The binder, an antibody Fv, covers an acidic surface of helix and loops on a glutaredoxin domain-containing protein from Actinomycetota. Every structure and binding effect described here is computed, not measured.

Target: MARDVVLYVEQPGSMEGTQTEEFLREMGVNFTIRNIADGDEKAVAELERLEASTTPVTVAGDEVIVGFDRERLEKLAKS

Starting design: VH: QVQLQESGPGLVAPSQSLSITCTVSGFSLTGHFINWVRQPPGKGLEWLGMIDTDGYTYYNSALKSRLSISKDNSKSQVFLKMNSLHTDDTARYYCARWSVFFLGYWGQGTTVTVSS VL: DIVLTQSPASLSASVGETVTITCRASGNVGNYVAWYQQKQGKSPQLLVYYVSQRRDGVPSRFSGSGSGTQYSLKINSLQPDDFGSYYCQHQDDGATFGGGTKLEIK

Predicted complex (target, then binder):
Amino acid sequence: MARDVVLYVEQPGSMEGTQTEEFLREMGVNFTIRNIADGDEKAVAELERLEASTTPVTVAGDEVIVGFDRERLEKLAKS
Amino acid sequence: QVQLQESGPGLVAPSQSLSITCTVSGFSLTGHFINWVRQPPGKGLEWLGMIDTDGYTYYNSALKSRLSISKDNSKSQVFLKMNSLHTDDTARYYCARWSVFFLGYWGQGTTVTVSS
Amino acid sequence: DIVLTQSPASLSASVGETVTITCRASGNVGNYVAWYQQKQGKSPQLLVYYVSQRRDGVPSRFSGSGSGTQYSLKINSLQPDDFGSYYCQHQDDGATFGGGTKLEIK
Repeated sequence: MARDVVLYVEQPGSMEGTQTEEFLREMGVNFTIRNIADGDEKAVAELERLEASTTPVTVAGDEVIVGFDRERLEKLAKS
Repeated sequence: QVQLQESGPGLVAPSQSLSITCTVSGFSLTGHFINWVRQPPGKGLEWLGMIDTDGYTYYNSALKSRLSISKDNSKSQVFLKMNSLHTDDTARYYCARWSVFFLGYWGQGTTVTVSS
Repeated sequence: DIVLTQSPASLSASVGETVTITCRASGNVGNYVAWYQQKQGKSPQLLVYYVSQRRDGVPSRFSGSGSGTQYSLKINSLQPDDFGSYYCQHQDDGATFGGGTKLEIK
């Protein structure tokens, strides 16, 4: 069953944000990008609620993946 | 629940080294950065440095030559070392957990007095 | 290195008054500005982050604003519990604090 996937980033300039976006696209995951560098206050509030230590953050249901975690992102893509 | 607690020597002589330990609970050091901040009596907050999840360190440029931050993930401990102490290094020393936007969790701090 | 210049350094005010504390950055700091309250003998407590976002549980009488190099914390209708010290802060690949503002009861 497909899950709603949201990718939170700080762009431009984030290598890990770019790596994560490209990896998710390569794996065929449908996702929405939210960029907190653009003043997206709802995204900022969501990241604060998740207690995020850094970006990027990939959220799918209860799964929260911080950074470019290839193993967890690949598992997410195949679920 | 997230907790941080500092433990330090209390009184240290000038020219010696300071060592403080931050013990954390409720989260893993493999997933969070830890910062050090100090506050001299009656003065403001001064950021000292931080250590990231991979162990890379960042320091206040004015103090960099005297500072060393390290950690032991398995013991949930972060260490601050400051060399060549002066009496104006007397302060309350805090560790705090980094978030993208702020320092959200602080220990209660430990007071270090540098005096002969 | 970014330097934050906070003003005033100290301020006396009465309960019910409105006060504004300012923070000027030596360069553009964008939206990564936070404000902390510190009561005597206690650790700093986050009030506002991302310029204007209040942490959960922070009363709406606290509001942050600003852009570029100029930022403010406004406290409407001061309460007895609001007296203490206030710090602005910026973070990127490290952190820096303003010099602080001591808010005292008149």

H: and L: mark the heavy and light chains, each numbered sequentially, and target residues have no prefix. Each trial mutates the template, the best design so far.

Trial 1. Is H:Ser99Gly with H:Phe101Thr an improvement on the template?

Prediction: No, a step backward. In CDR-H3, H:Ser99 hydrogen-bonds to the Ala52 backbone and H:Phe101 rests against Ile36, Val44 and Leu47. The variant cannot be placed reliably. Losing either the hydroxyl or the hydrophobic ring could be responsible.

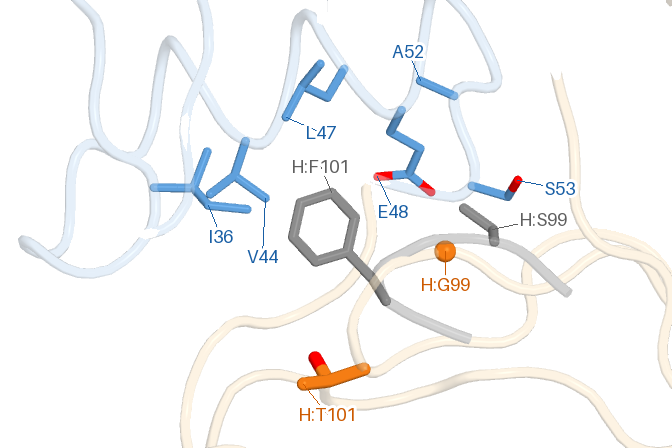
H:Ser99Gly and H:Phe101Thr near Ile36, Val44, Leu47 and Ala52, with old side chains gray, new ones orange and target residues blue. Here and below, any dashes link polar atoms that lie close in one sampled model; the text follows the consensus of the predictions, so the two can differ.

Trial 2. Where does L:Tyr50Trp with L:Arg55Leu land relative to the template?

Prediction: Below it. In CDR-L2, L:Tyr50 hydrogen-bonds to the backbone of Ile36 and Gly39 and lies against Gly39 and Val44, while L:Arg55 only grazes Glu48. The new pose is uncertain. Tryptophan may not reproduce tyrosine's bonds, and leucine removes a positive charge near an acid.

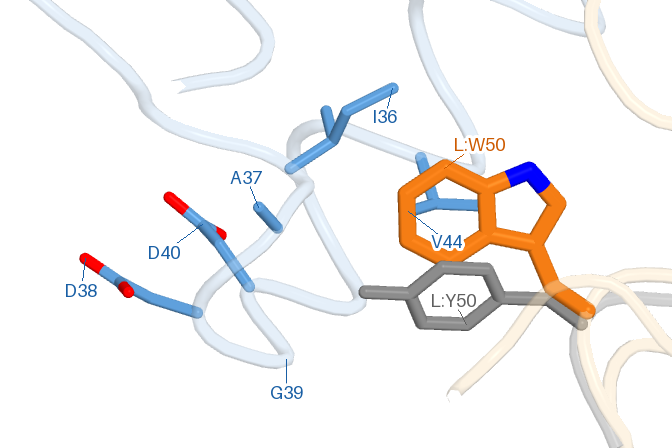
L:Tyr50Trp, overlaid on the template's pose, near Ile36, Gly39 and Val44.

Trial 3. Is binding worse or better with H:Arg97Asn?

Prediction: Worse. H:Arg97 in CDR-H3 forms a salt bridge with Glu51. No dependable pose emerges with asparagine, which is shorter and neutral, suggesting that this ion pair helps anchor the binder.

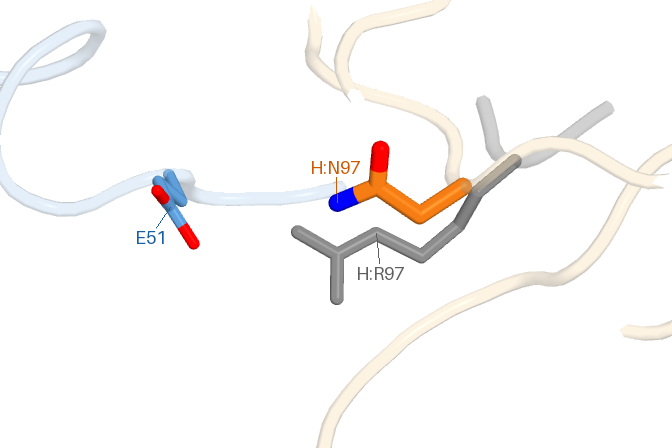
H:Arg97Asn and Glu51.

Trial 4. Would H:Arg97His with H:Trp98Tyr make any difference to binding?

Prediction: Yes, it weakens, and the binder's placement is unclear. Histidine is short and mostly neutral, so it is probably a poor substitute in the Glu51 salt bridge. Neighboring H:Trp98 only brushes Ser53, but its replacement may also contribute.

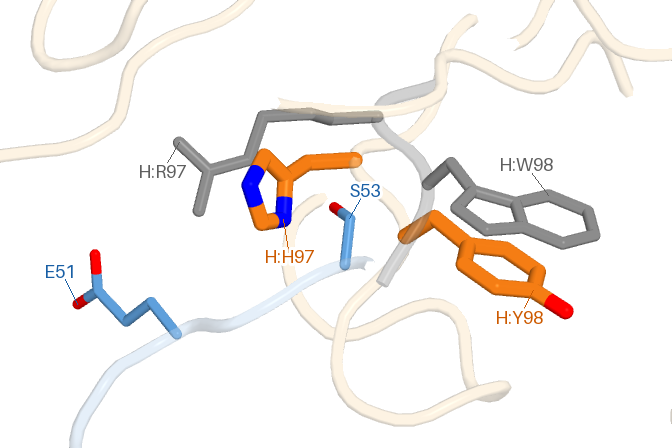
H:Arg97His and H:Trp98Tyr with Glu51 and Ser53.

Trial 5. Do L:Tyr49Val, L:Tyr50Trp and L:Ser52Asn together improve on the template?

Prediction: No, they are a step backward. The framework residue L:Tyr49 covers Val44 and Glu48, and L:Ser52 in CDR-L2 makes slight contact with Glu41. Valine offers less surface, and the backbone-bonding hydroxyl of L:Tyr50 is gone again. Without a trustworthy pose, the cause stays open.

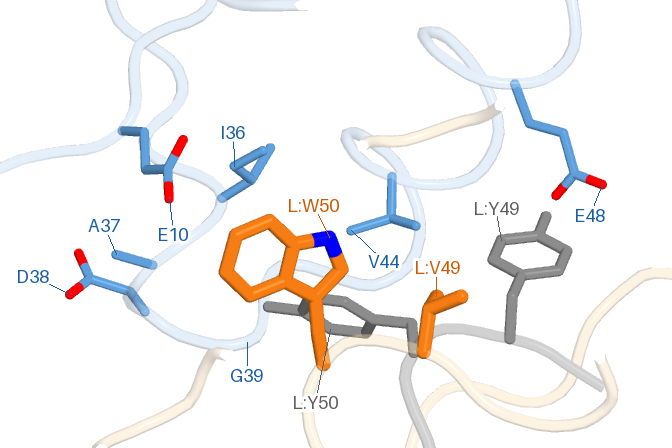
L:Tyr49Val and L:Tyr50Trp near Ile36, Gly39, Val44 and Glu48.

Trial 6. Where does the combination of H:Gly31Tyr, L:Tyr49Thr and L:Tyr50His land?

Prediction: Below the template, with its position on the target unresolved. H:Gly31 in CDR-H1 bonds to Ser53 through its backbone, which tyrosine could in principle do too. Shrinking both light-chain tyrosines over Val44 seems the likelier cost, though no mutation is isolated.

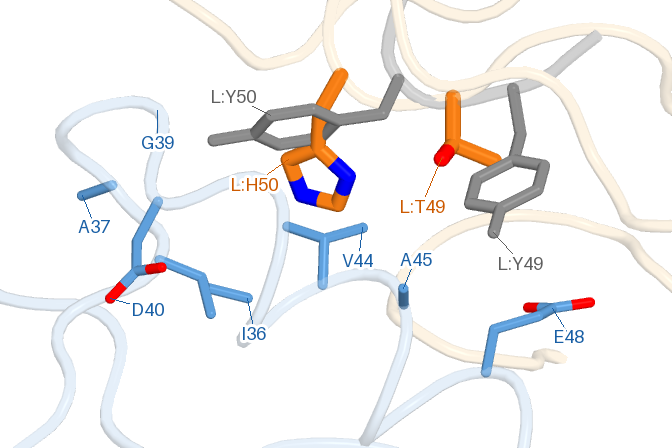
L:Tyr49Thr and L:Tyr50His near Ile36, Gly39, Val44 and Glu48.

Trial 7. Is binding worse or better with H:Phe101Trp?

Prediction: Worse. The model cannot settle on a pose. Tryptophan is still aromatic, so its greater bulk may simply fit poorly where phenylalanine meets Ile36, Val44 and Leu47.

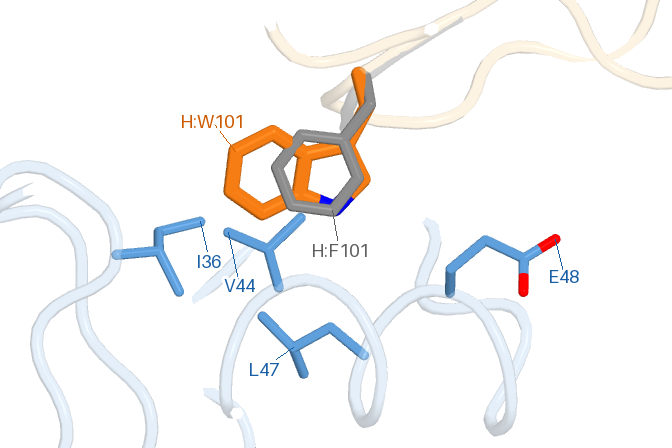
H:Phe101Trp, overlaid on the template's pose, near Ile36, Val44 and Leu47.

Trial 8. Would the variant with H:Phe101Ile, L:Val33Leu and L:Gln53Leu bind any differently?

Prediction: Yes, more strongly, and it becomes the template. In CDR-L2, L:Leu53 gives up glutamine's hydrogen bond to Glu41 but extends its packing from Glu41 to Val44 and Ala45, a nonpolar stretch of helix that plausibly suits leucine. H:Ile101 only skims Val44, and position L:33 in CDR-L1 has no consistent contact before or after.

Elsewhere, L:Tyr50 gains a bond to the Asp40 backbone and packing against Glu41, while H:Val100 trades Thr54 packing for a main-chain bond with Ser53. The gain cannot be assigned to any one mutation.

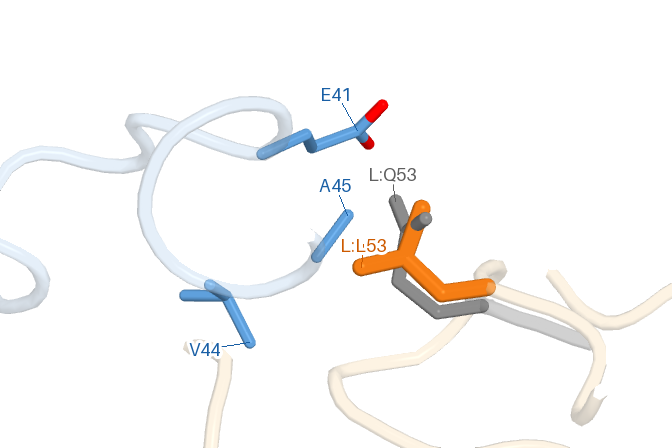
L:Gln53Leu with Glu41, Val44 and Ala45.

Trial 9. Is H:Gly31Asp an improvement on the template?

Prediction: No, roughly equal, so glycine stays. Both residues make the same hydrogen bond to Ser53. It comes from the binder's backbone, which probably explains why the side chain matters little here.

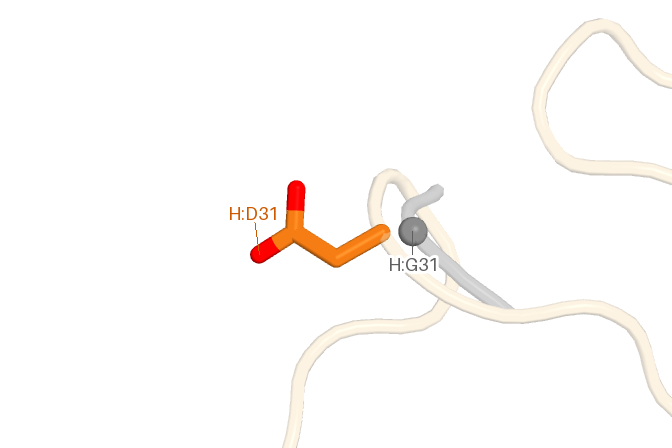
H:Gly31Asp, with no target residue close enough to be drawn.

Trial 10. Where does L:Tyr49Asn with L:Leu53Arg land relative to the template?

Prediction: Far below it, with no reliable pose. Both original residues lie against the helix around Val44, and both replacements are polar. Arginine might seem suited to nearby Glu41, but any attraction apparently fails to offset the loss of nonpolar contact.

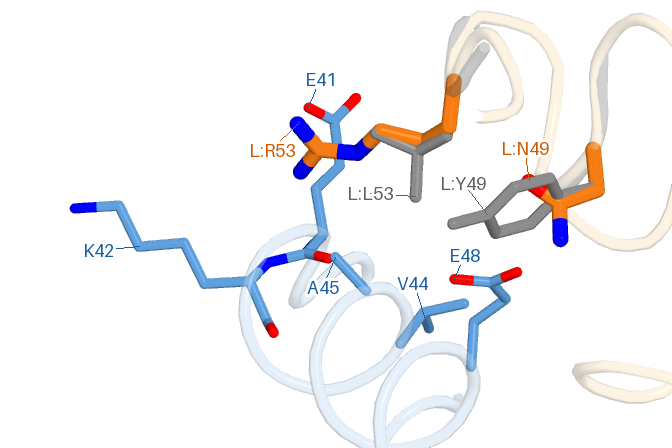
L:Tyr49Asn and L:Leu53Arg, overlaid on the template's pose, near Glu41, Val44, Ala45 and Glu48.

Trial 11. Is binding worse or better with H:His32Leu, H:Val100Thr and L:Leu53Asn?

Prediction: Much worse. H:His32 in CDR-H1 leans on Ser53, H:Val100 in CDR-H3 sits against Ala52, and L:Leu53 covers the helix. The variant's placement is uncertain. Making the latter two positions polar may be costly, although losing the histidine could matter as well.

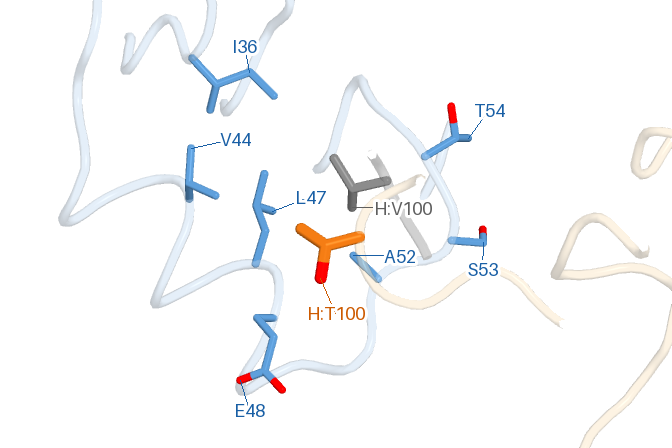
H:Val100Thr, overlaid on the template's pose, near Leu47, Ala52, Ser53 and Thr54.

Trial 12. Would L:Gln91Arg make any difference to binding?

Prediction: Yes, it strengthens, and this variant becomes the template. Glutamine at this CDR-L3 position has no lasting target contact, whereas the longer, positive arginine forms a salt bridge with Glu10, the likely source of the gain. An unfavorable approach of L:Asp56 to Glu48 also disappears, as does the main-chain bond between H:Val100 and Ser53.

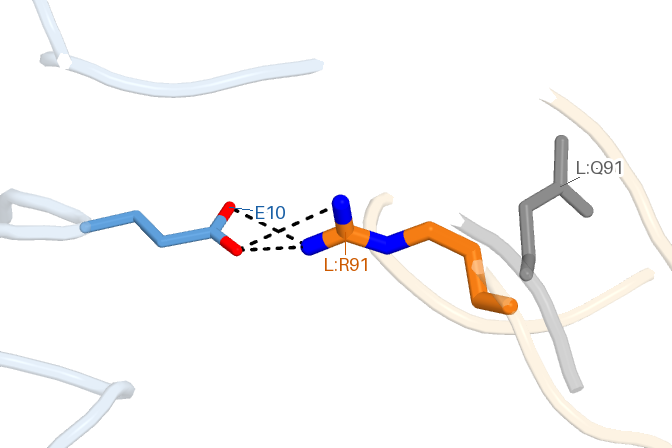
L:Gln91Arg and Glu10.

Trial 13. Do H:Gly31Leu, H:Val100Asn and L:Tyr32Phe together improve on the template?

Prediction: No, they are a large step backward. H:Leu31 keeps the backbone bond to Ser53. In CDR-L1, L:Phe32 loses tyrosine's hydrogen bond to Glu10 but spreads its packing from Glu10 to Ile36 and Ala37. H:Val100 nestles against Leu47 and Ala52, whereas asparagine only grazes them, along with Ser53 and Thr54. A polar amide in this nonpolar spot is a plausible cause, though it is not tested alone.

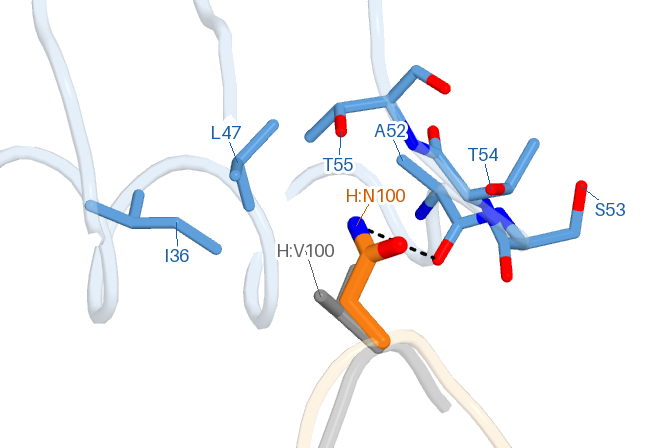
H:Val100Asn near Leu47, Ala52, Ser53 and Thr54.

Trial 14. Where does H:Arg97Lys land relative to the template?

Prediction: Below it. Lysine keeps the positive charge, yet the Glu51 salt bridge fades to a marginal contact. Charge alone seems insufficient, and arginine's reach and broad guanidinium group probably matter.

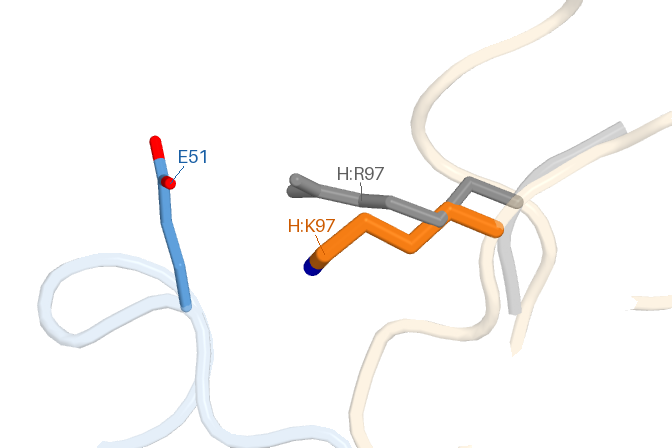
H:Arg97Lys and Glu51.

Trial 15. Is binding worse or better with H:Phe102His and L:Tyr32Phe?

Prediction: Better, and both are kept. In CDR-H3, H:Phe102 hardly reaches Glu48, while histidine hydrogen-bonds to it, a sensible polar match for a carboxylate. L:Phe32 gives up its bond to Glu10 but packs against Glu10 and Ile36, and H:Val100 regains its main-chain bond with Ser53. Neither mutation is isolated, but L:Tyr32Phe evidently need not cause the decline seen in trial 13.

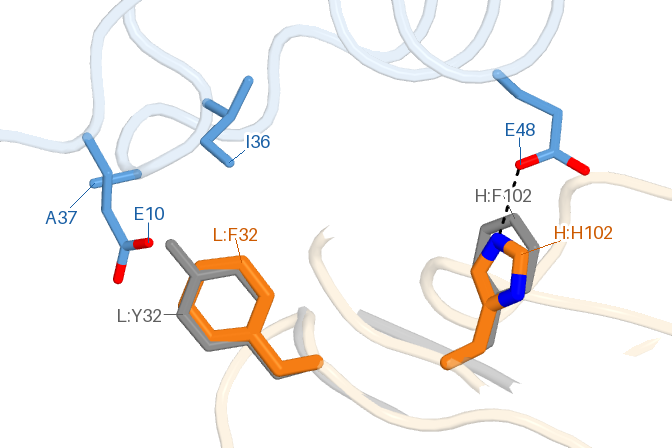
H:Phe102His and L:Tyr32Phe with Glu10, Ile36, Ala37 and Glu48.

This variant is the best overall, with a confidently modelled interface and predicted binding far better than the starting design's. It carries H:Phe101Ile, H:Phe102His, L:Tyr32Phe, L:Val33Leu, L:Gln53Leu and L:Gln91Arg.

Final design: VH: QVQLQESGPGLVAPSQSLSITCTVSGFSLTGHFINWVRQPPGKGLEWLGMIDTDGYTYYNSALKSRLSISKDNSKSQVFLKMNSLHTDDTARYYCARWSVIHLGYWGQGTTVTVSS VL: DIVLTQSPASLSASVGETVTITCRASGNVGNFLAWYQQKQGKSPQLLVYYVSLRRDGVPSRFSGSGSGTQYSLKINSLQPDDFGSYYCQHRDDGATFGGGTKLEIK

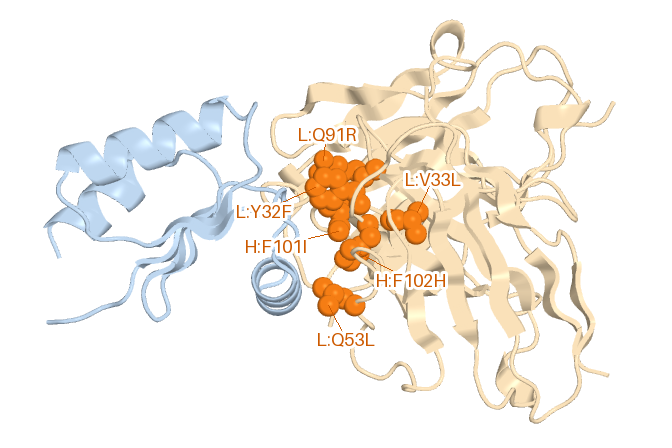
The final complex, with the target pale blue, the binder pale orange and side chains that differ from the start as orange spheres.

For this target, the predictions favor well-placed partners for its acids and nonpolar cover between them. The clearest evidence is for arginine at H:97 facing Glu51 and at L:91 facing Glu10. Support from combined mutations extends to tyrosines at L:49 and L:50 and leucine at L:53 around Val44, with L:Tyr50 also bonding to the loop backbone. The best design also holds the Ala52 to Thr54 loop with H:His32, H:Ser99 and H:Val100, meets Glu48 with H:His102, and sets L:Phe32 against Ile36. Position H:31 works through its backbone and accepts glycine or aspartate.

The predictions disfavor asparagine or even lysine at H:97, tryptophan at H:101, and combinations that replace the L:49 or L:50 tyrosine or put polar side chains at H:100 or L:53.